Substitutions in a nanobody directed at a YcgL domain

The surface covered by the nanobody comprised a helix with exposed small and nonpolar side chains, the loops beside it, part of a second helix and a strand, and an acidic C-terminal tail ending in two leucines. It belonged to the YcgL domain-containing protein CAL65_18275 from Gammaproteobacteria. All structures and binding changes came from a model that predicted each complex and rated its interface, and none was measured.

Target sequence: MHCSIYKGRRNEDTYLFIPCKDDFSSVPEAVLKALGEPIHVMDLVLTPERRLARSEAKEVLSGLLHKGCYVQLPPRDEELL

Starting nanobody sequence: QVQLQESGGGLVQAGGSLRLSCAASRSLSDFYSMNWYRQPPGMQRELVATIISKNLIAYADSVKGRFTISRDRARNTVYLQMNSLKPEDTGVYYCNAHDRRSESPSDGEYWGQGTQVTVSS

This is the structural model for those sequences.
Amino acid sequence: MHCSIYKGRRNEDTYLFIPCKDDFSSVPEAVLKALGEPIHVMDLVLTPERRLARSEAKEVLSGLLHKGCYVQLPPRDEELL
Amino acid sequence: QVQLQESGGGLVQAGGSLRLSCAASRSLSDFYSMNWYRQPPGMQRELVATIISKNLIAYADSVKGRFTISRDRARNTVYLQMNSLKPEDTGVYYCNAHDRRSESPSDGEYWGQGTQVTVSS
Repeated sequence: MHCSIYKGRRNEDTYLFIPCKDDFSSVPEAVLKALGEPIHVMDLVLTPERRLARSEAKEVLSGLLHKGCYVQLPPRDEELL
Repeated sequence: QVQLQESGGGLVQAGGSLRLSCAASRSLSDFYSMNWYRQPPGMQRELVATIISKNLIAYADSVKGRFTISRDRARNTVYLQMNSLKPEDTGVYYCNAHDRRSESPSDGEYWGQGTQVTVSS
């Protein structure tokens, strides 16, 4: 599955994955407000077996398929809500 | 499956303060976003404040400098501290959350029932 990865200008520890480059229509308003202007980081082809540094590929694929986006949070537990 | 319960609304004079609470039925770490919206009389619901992480917080321009969103992980509660209230801040305030877990049968978005805030001049 193709996806495009973005970050916010002020916070480099939170990333947004979407299935279509530059199509933010399925991204919650609150997420876009918090990130500000999205900055494109990279594109990748995602499979269930793909190793990702901070997320399980299956979780990302599920978010892209069911919600139209996936928000990757910082790896440290103290930075979660 | 997820319940959000707002409290702390009421009637207050202009210039006053209120603190709204949103208690979640699950750990806050289950959500990637918790948000406050408001619906002024006769208008559409609008985003007021959002928190995604400890350091990723945003506000509507109309409330910047007066409102502060925060959380208490031990109580599974998010707060909205509202200072220097104006009559324009009148409306129903809603808590909103987005589920971090991707296996939810819904779109993973949850809303509370709302709490009325009325600011008199």

Residues were numbered sequentially along each chain, without an antibody numbering scheme, and belong to the nanobody unless marked as the target's. In the starting model, CDR1, CDR2 and framework L47 lay against the helix spanning target E29 to L35, while CDR3 reached target S62, K67 and L73. The target's terminal L81 rested among nanobody L28, M34, I51, R71 and R73. Each candidate was built from and compared with the template, the best design up to that point.

The first candidate combined L56->S in CDR2 with S102->T in CDR3. L56 had rested against target N11, T14 and A34, and the backbone of S102 had hydrogen-bonded to target S62. The pair ranked worse than the template. No reliable binding geometry emerged, so new contacts could not be assigned. Shrinking leucine to a polar serine was the more drastic change and the likelier cause.

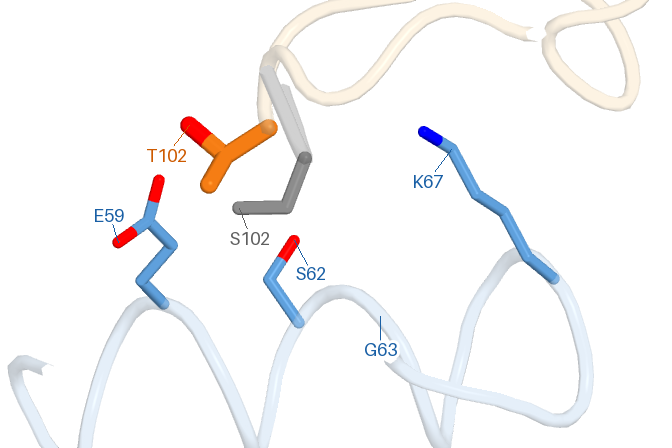
S102->T is shown with the old side chain in gray, the new one in orange, and target E59, S62, G63 and K67 in blue. Throughout, dashed lines are the polar contacts of just the one model drawn; a bond that most other predictions lack is treated as absent in the text.

S29->F and D107->E altered two peripheral residues, S29 having grazed target L80 and L81, and D107 target K67. This candidate was predicted to bind worse. Its placement on the target was uncertain, and the faint original contacts did not explain the loss.

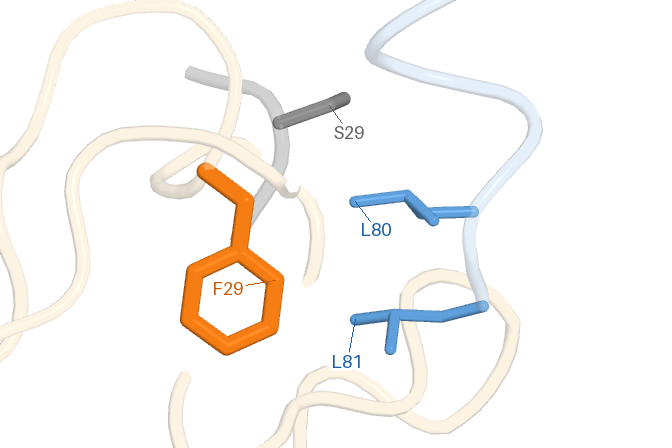
S29->F is shown beside target L80 and L81.

Y32->R and D99->K put positive charges into CDR1 and CDR3. The Y32 ring had lain on target V31, V71 and L73, while the D99 backbone had hydrogen-bonded to target K67. The candidate scored below the template, and the model could not position it with confidence. Either change could have been responsible, since arginine suits a nonpolar patch poorly and lysine might have repelled target K67.

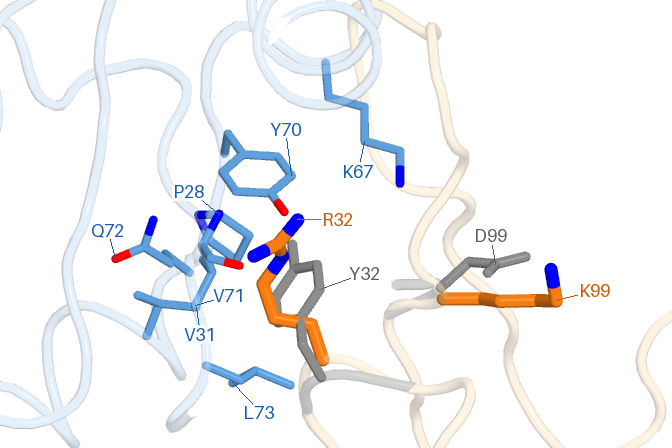
Y32->R and D99->K are overlaid on the template's pose, among target residues including V31, K67, V71 and L73.

N35->D replaced a CDR1 amide that touched target A30 with an acid of similar shape. Predicted binding was essentially unchanged, and the template was kept. D35 still touched target A30, suggesting that this contact was insensitive to the added charge.

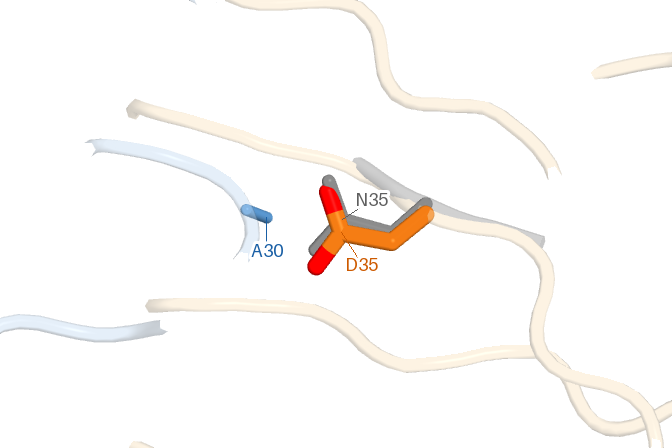
N35->D is shown next to target A30.

Within CDR2, I52->W was paired with L56->Q. I52 had contacted target V31 and A34, and L56 had bridged from target A34 to N11 and T14. The substitutions were predicted to impair binding. No dependable complex was obtained. Tryptophan may have crowded the helix, or glutamine may have been too polar to stand in for leucine.

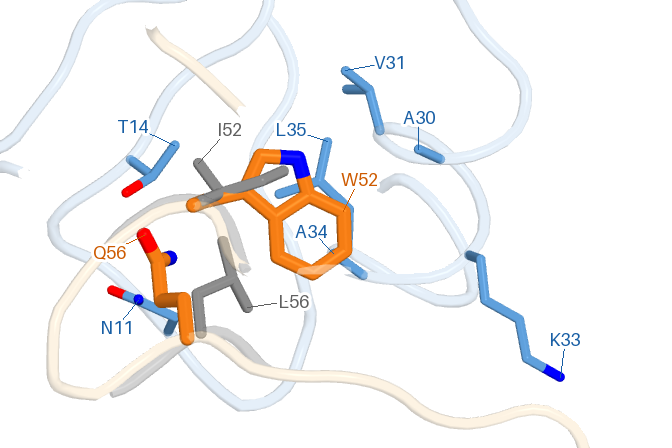
I52->W and L56->Q are overlaid on the template's pose, near target residues including N11, T14, V31 and A34.

F31->W and D107->W enlarged residues that had only brushed target L81 and K67, respectively. This candidate ranked worse, with its orientation on the target left in doubt. The bulky rings may have disturbed their loops, although the contacts offered no evidence on this.

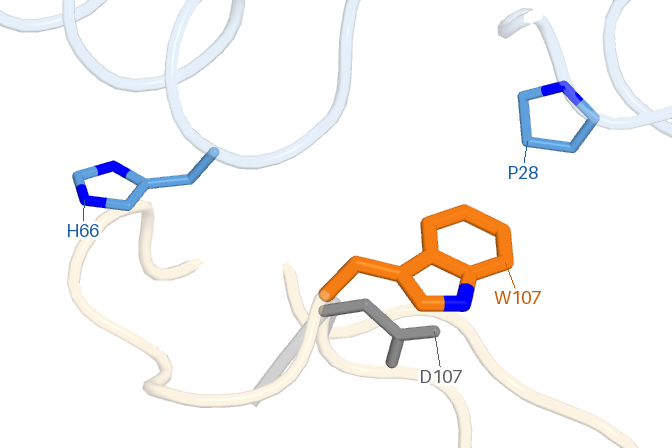
D107->W is shown with target P28 and H66.

S29->R and F31->V changed two CDR1 residues that had skimmed the target's terminal leucines. The candidate scored about level with the template and was not adopted. Neither new side chain held a steady contact, while in CDR3 R100 gained one with target Y70 and S102 with target K67. An aromatic ring at position 31 thus appeared dispensable, at least alongside R29.

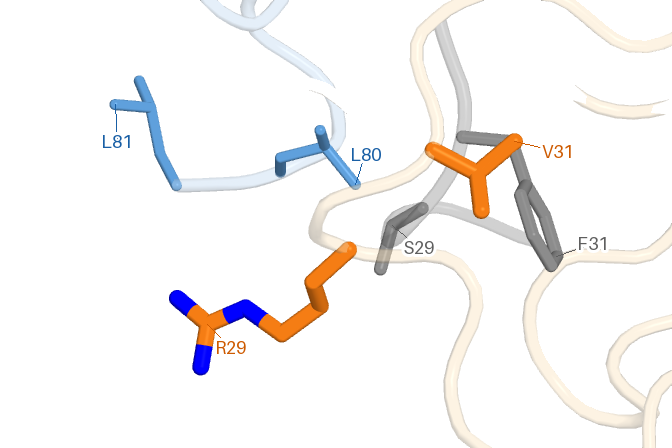
S29->R and F31->V are shown with target L80 and L81.

A58->W in CDR2 came with D107->G in CDR3. A58 had touched target K33, and D107 had been at the fringe of target K67. The candidate scored far above the template and replaced it. W58 lay against both K33 and A34 of the target, whereas G107 remained marginal. A broad indole ring can cover the hydrocarbon stem of a lysine along with a neighboring alanine, which made W58 the more visible explanation. An effect of glycine on the shape of CDR3 could not be separated from it.

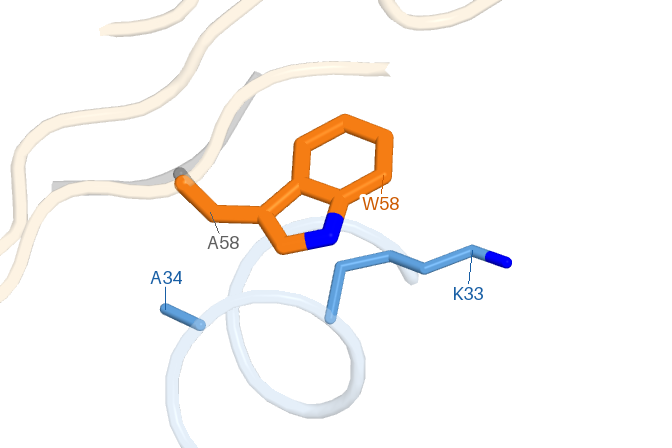
A58->W is shown against target K33 and A34.

On the template now carrying W58 and G107, S102->D replaced a serine that rested on target S62. It ranked about the same and was set aside. D102 made only glancing contact with target K67, and T50 picked up target A30. The nearby opposite charges evidently did not form a useful pair.

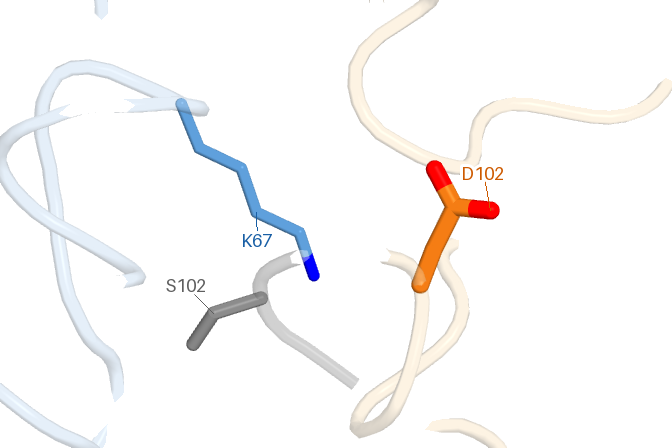
S102->D is shown near target K67, with the template nanobody overlaid on the candidate's pose.

F31->Q placed a polar amide where phenylalanine had made faint contact with target L81. It was predicted to bind far worse, and no trustworthy arrangement of the complex was found. So light a contact could hardly explain the loss. Since valine had been tolerated in an earlier pair, a nonpolar residue here may have helped to hold CDR1 in shape.

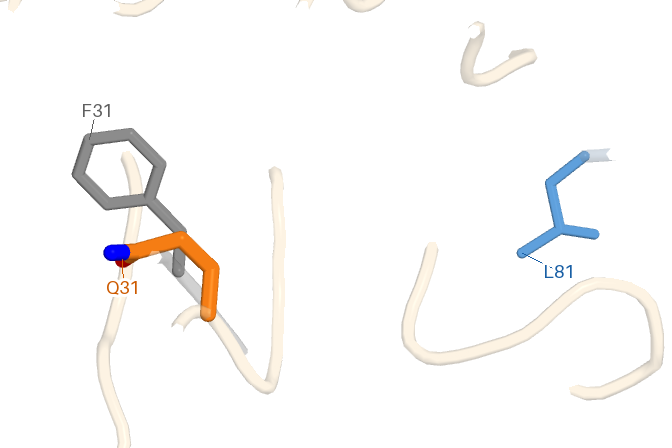
F31->Q is shown beside target L81.

I52->T and N55->M both fell in CDR2, where I52 had covered target V31 and A34 and N55 had lacked a consistent partner. The candidate scored far below the template and could not be placed reliably. Threonine offers less nonpolar surface than isoleucine. Together with the tryptophan result, this hinted that a medium-sized aliphatic residue fitted position 52, though neither replacement was tested alone.

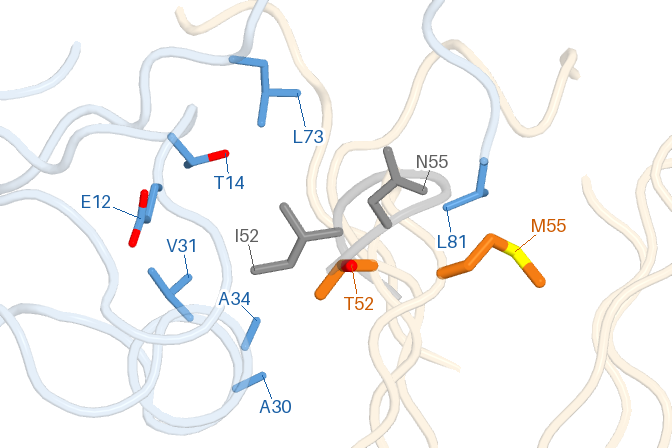
I52->T and N55->M are shown with target residues including E12, T14, V31 and A34.

F31->L was combined with T50->Y. F31 had been just within reach of target L81, and T50 in CDR2 had sat against target A34. The pair was predicted to impair binding severely, leaving no well-defined complex. A tyrosine ring may have been too large for a site so close to the helix, but the sensitivity of position 31 meant that leucine could also have contributed.

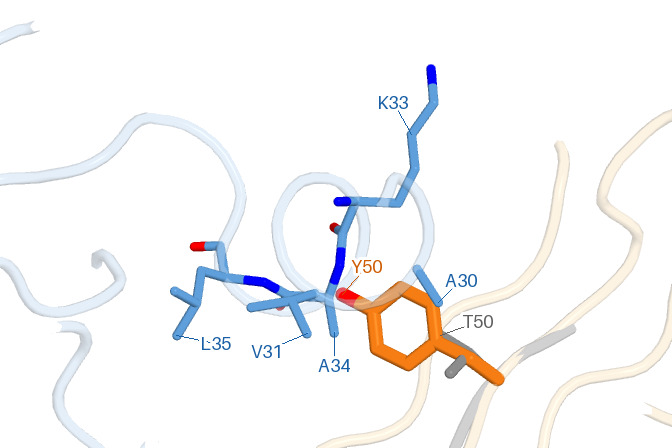
T50->Y is overlaid on the template's pose, with target A30, V31, K33, A34 and L35.

S33->L lengthened a CDR1 side chain that had scarcely reached target L81. The candidate was predicted to bind far better and became the template. L33 settled against target P28 and A30, at the start of the helix. Elsewhere, T50 gained contact with target A30 and R73 packed against target D77, while Y32 lost target V31. As the only substitution, L33 accounted for the gain, probably by covering nonpolar surface that serine was too short and polar to use.

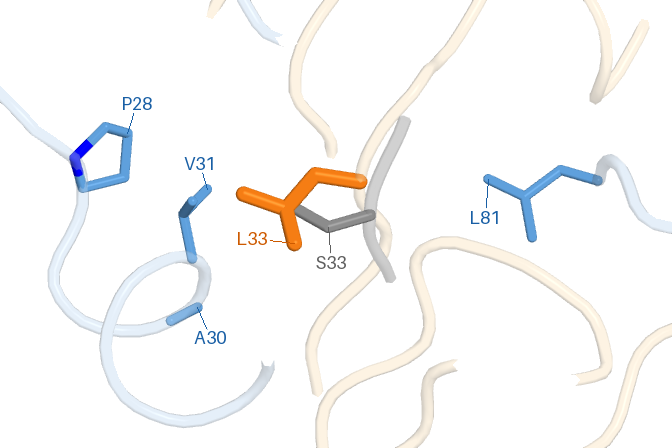
S33->L is shown with target P28, A30, V31 and L81.

K54->L and E103->D were made next. K54 in CDR2 had leaned on target E79 and shared a backbone-to-backbone hydrogen bond with it, while E103 in CDR3 had hydrogen-bonded to target S62 and touched target H66. The candidate ranked better, and both substitutions were carried forward. L54 kept both interactions with target E79, N55 gained a hydrogen bond to the same residue, and D103 had no persistent contact. A positive charge at position 54 was apparently unnecessary despite its acidic neighbor. The gain may have come from a closer fit of CDR2 to the tail, although it could not be assigned to either substitution.

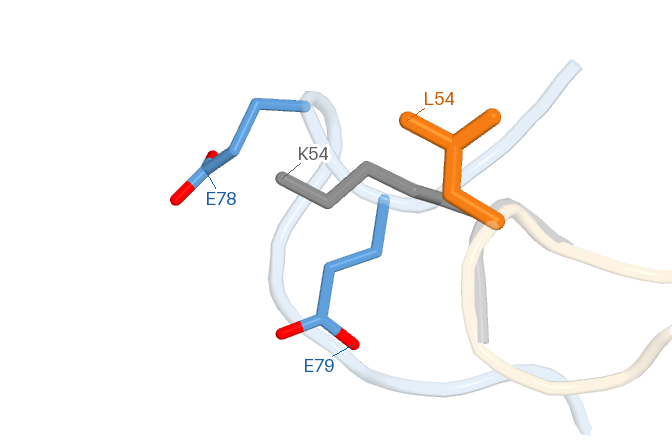
K54->L is shown beside target E78 and E79.

L28->S and I51->E put polar side chains at CDR1 and CDR2 positions that had both pressed against target L81. This candidate ranked far worse. Neither new residue engaged the target steadily, M34 also lost target L81, and L54 lost its backbone bond and packing with target E79. New contacts from L33 to target V31 and from the G107 backbone to target K67 did not compensate. The likely cause was disruption of the nonpolar pocket for the terminal leucine, which would have loosened the adjoining tail too.

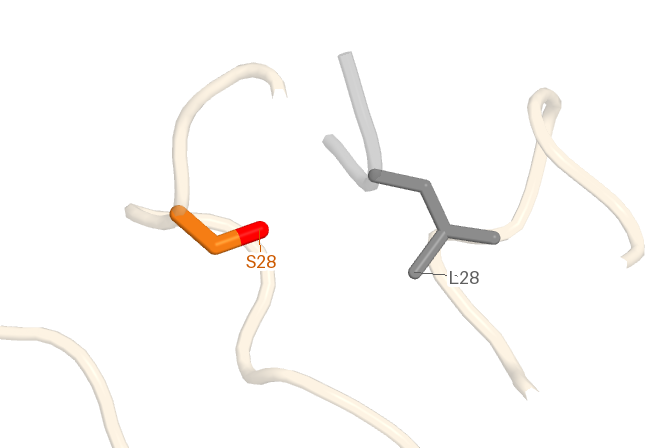
L28->S is shown with the template nanobody overlaid on the candidate's pose and no target residue close enough to draw.

L56->T was paired with R100->Y, at residues that had contacted target N11, T14 and A34, and target L73, respectively. The candidate scored far below the template. T56 hydrogen-bonded to target N11 and T14 and still touched target A34. Y100 met target G63 and Y70 and bonded to the backbone of target V71, and L33, S102 and G107 also gained contacts. However, L28 and M34 lost target L81, and Y32 lost target L73. The added interactions seemed a poor exchange for burial of those two target leucines.

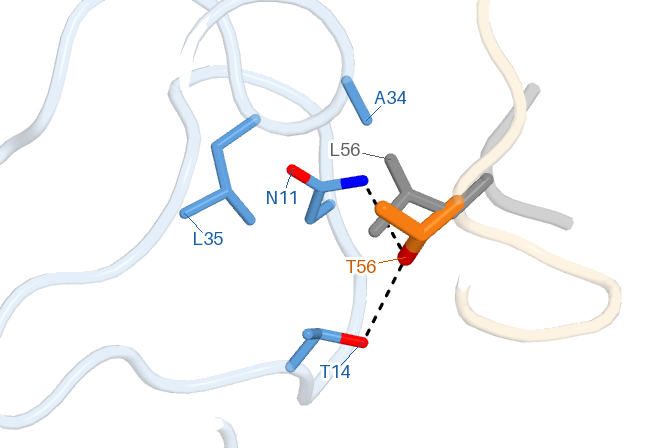
L56->T is shown with target N11, T14, A34 and L35.

Y32->N removed a ring that had covered target V71 and L73, and the accompanying L56->I moved the branch point of the side chain facing target N11, T14 and A34. The pair was predicted to bind far worse. I56 retained the same partners, but N32 merely grazed target L81. In CDR3, R100 lost target L73 and R101 lost its backbone bond to target K67. This pattern pointed toward the missing ring, which may have both covered the nonpolar patch and supported CDR3, although a cost from isoleucine was not excluded.

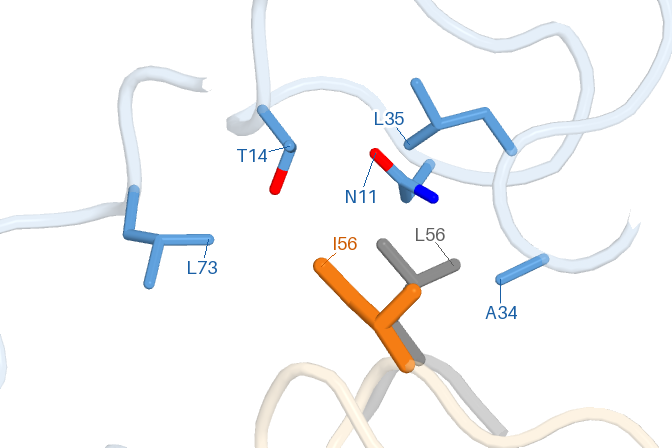
L56->I is shown with target N11, T14, A34, L35 and L73.

S53->N extended a CDR2 residue in slight contact with target E79 and L80. It left predicted binding about where it was and was not retained. N53 hydrogen-bonded to target T14 and touched target P74 and L80. The cost of stripping water from the amide may have offset these additions.

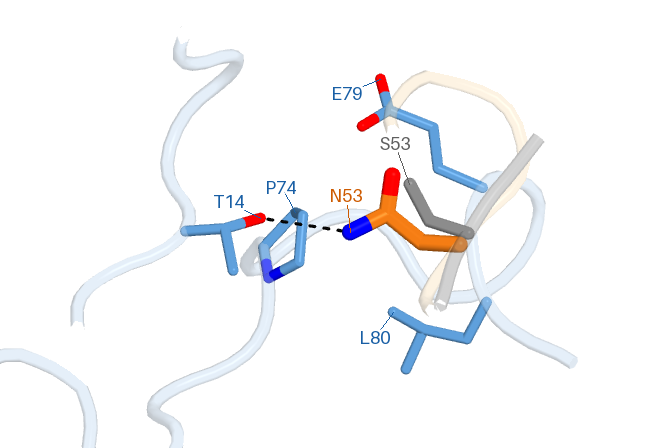
S53->N is shown among target T14, P74, E79 and L80.

T50->I and S102->T modestly enlarged two side chains. T50 had touched target A30, and S102 had both touched and hydrogen-bonded to target S62. The candidate ranked roughly even with the template, which stayed in place. I50 reached target A30 and A34, and T102 kept its hold on target S62 while adding target G63 and Y70, but I52 lost target V31. Both positions seemed to accept a little extra bulk without net benefit.

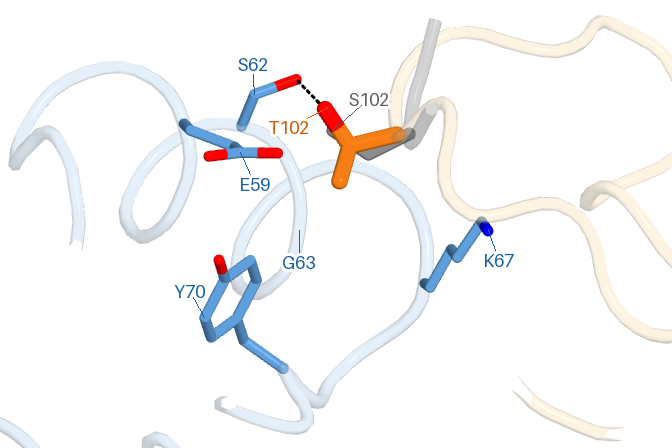
S102->T is shown with target E59, S62, G63, K67 and Y70.

The best design overall carried S33->L, K54->L, A58->W, E103->D and D107->G. It was predicted to bind far better than the starting nanobody, and its interface was modelled with confidence.

Final nanobody sequence: QVQLQESGGGLVQAGGSLRLSCAASRSLSDFYLMNWYRQPPGMQRELVATIISLNLIWYADSVKGRFTISRDRARNTVYLQMNSLKPEDTGVYYCNAHDRRSDSPSGGEYWGQGTQVTVSS

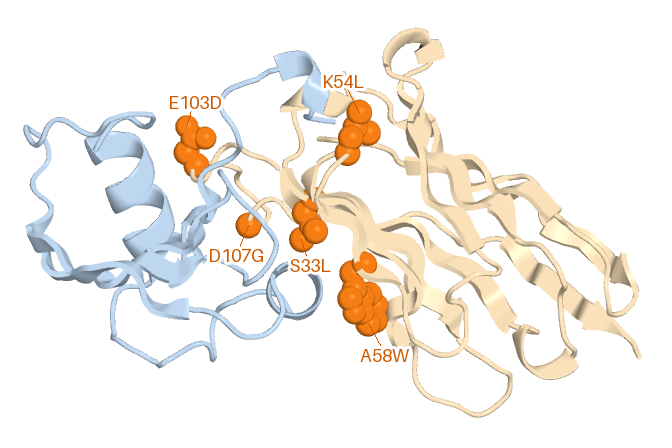
The whole final complex is shown with the target in pale blue, the nanobody in pale orange, and the side chains that differ from the start as orange spheres.

Taken together, the predictions favored nonpolar coverage of the target from P28 to A34. Leucine at nanobody position 33 gave the one isolated gain, and tryptophan at 58, introduced with glycine at 107, accompanied another large one. Medium-sized aliphatic residues appeared to suit positions 52 and 56, since every candidate that altered I52 or L56 ranked worse, though always with a second substitution. Position 50 accepted threonine or isoleucine.

The predictions also favored enclosing target L81 with nonpolar L28, M34 and I51, while framework R71 and R73 hydrogen-bonded to the tail's backbone and R73 formed a salt bridge with target D77. The backbone of position 54, together with N55, held target E79. An aromatic Y32 covered target V71 and L73, helped at the latter by R100, and the CDR3 backbone bonded to target K67. Positions 35, 53 and 102 tolerated the modest changes tried. The changes to avoid, on this computed evidence, were polar residues at positions 31 and 32 or in the pocket for target L81, large rings at 50 or 52, and new hydrogen bonds gained at the expense of packing on target L73 and L81.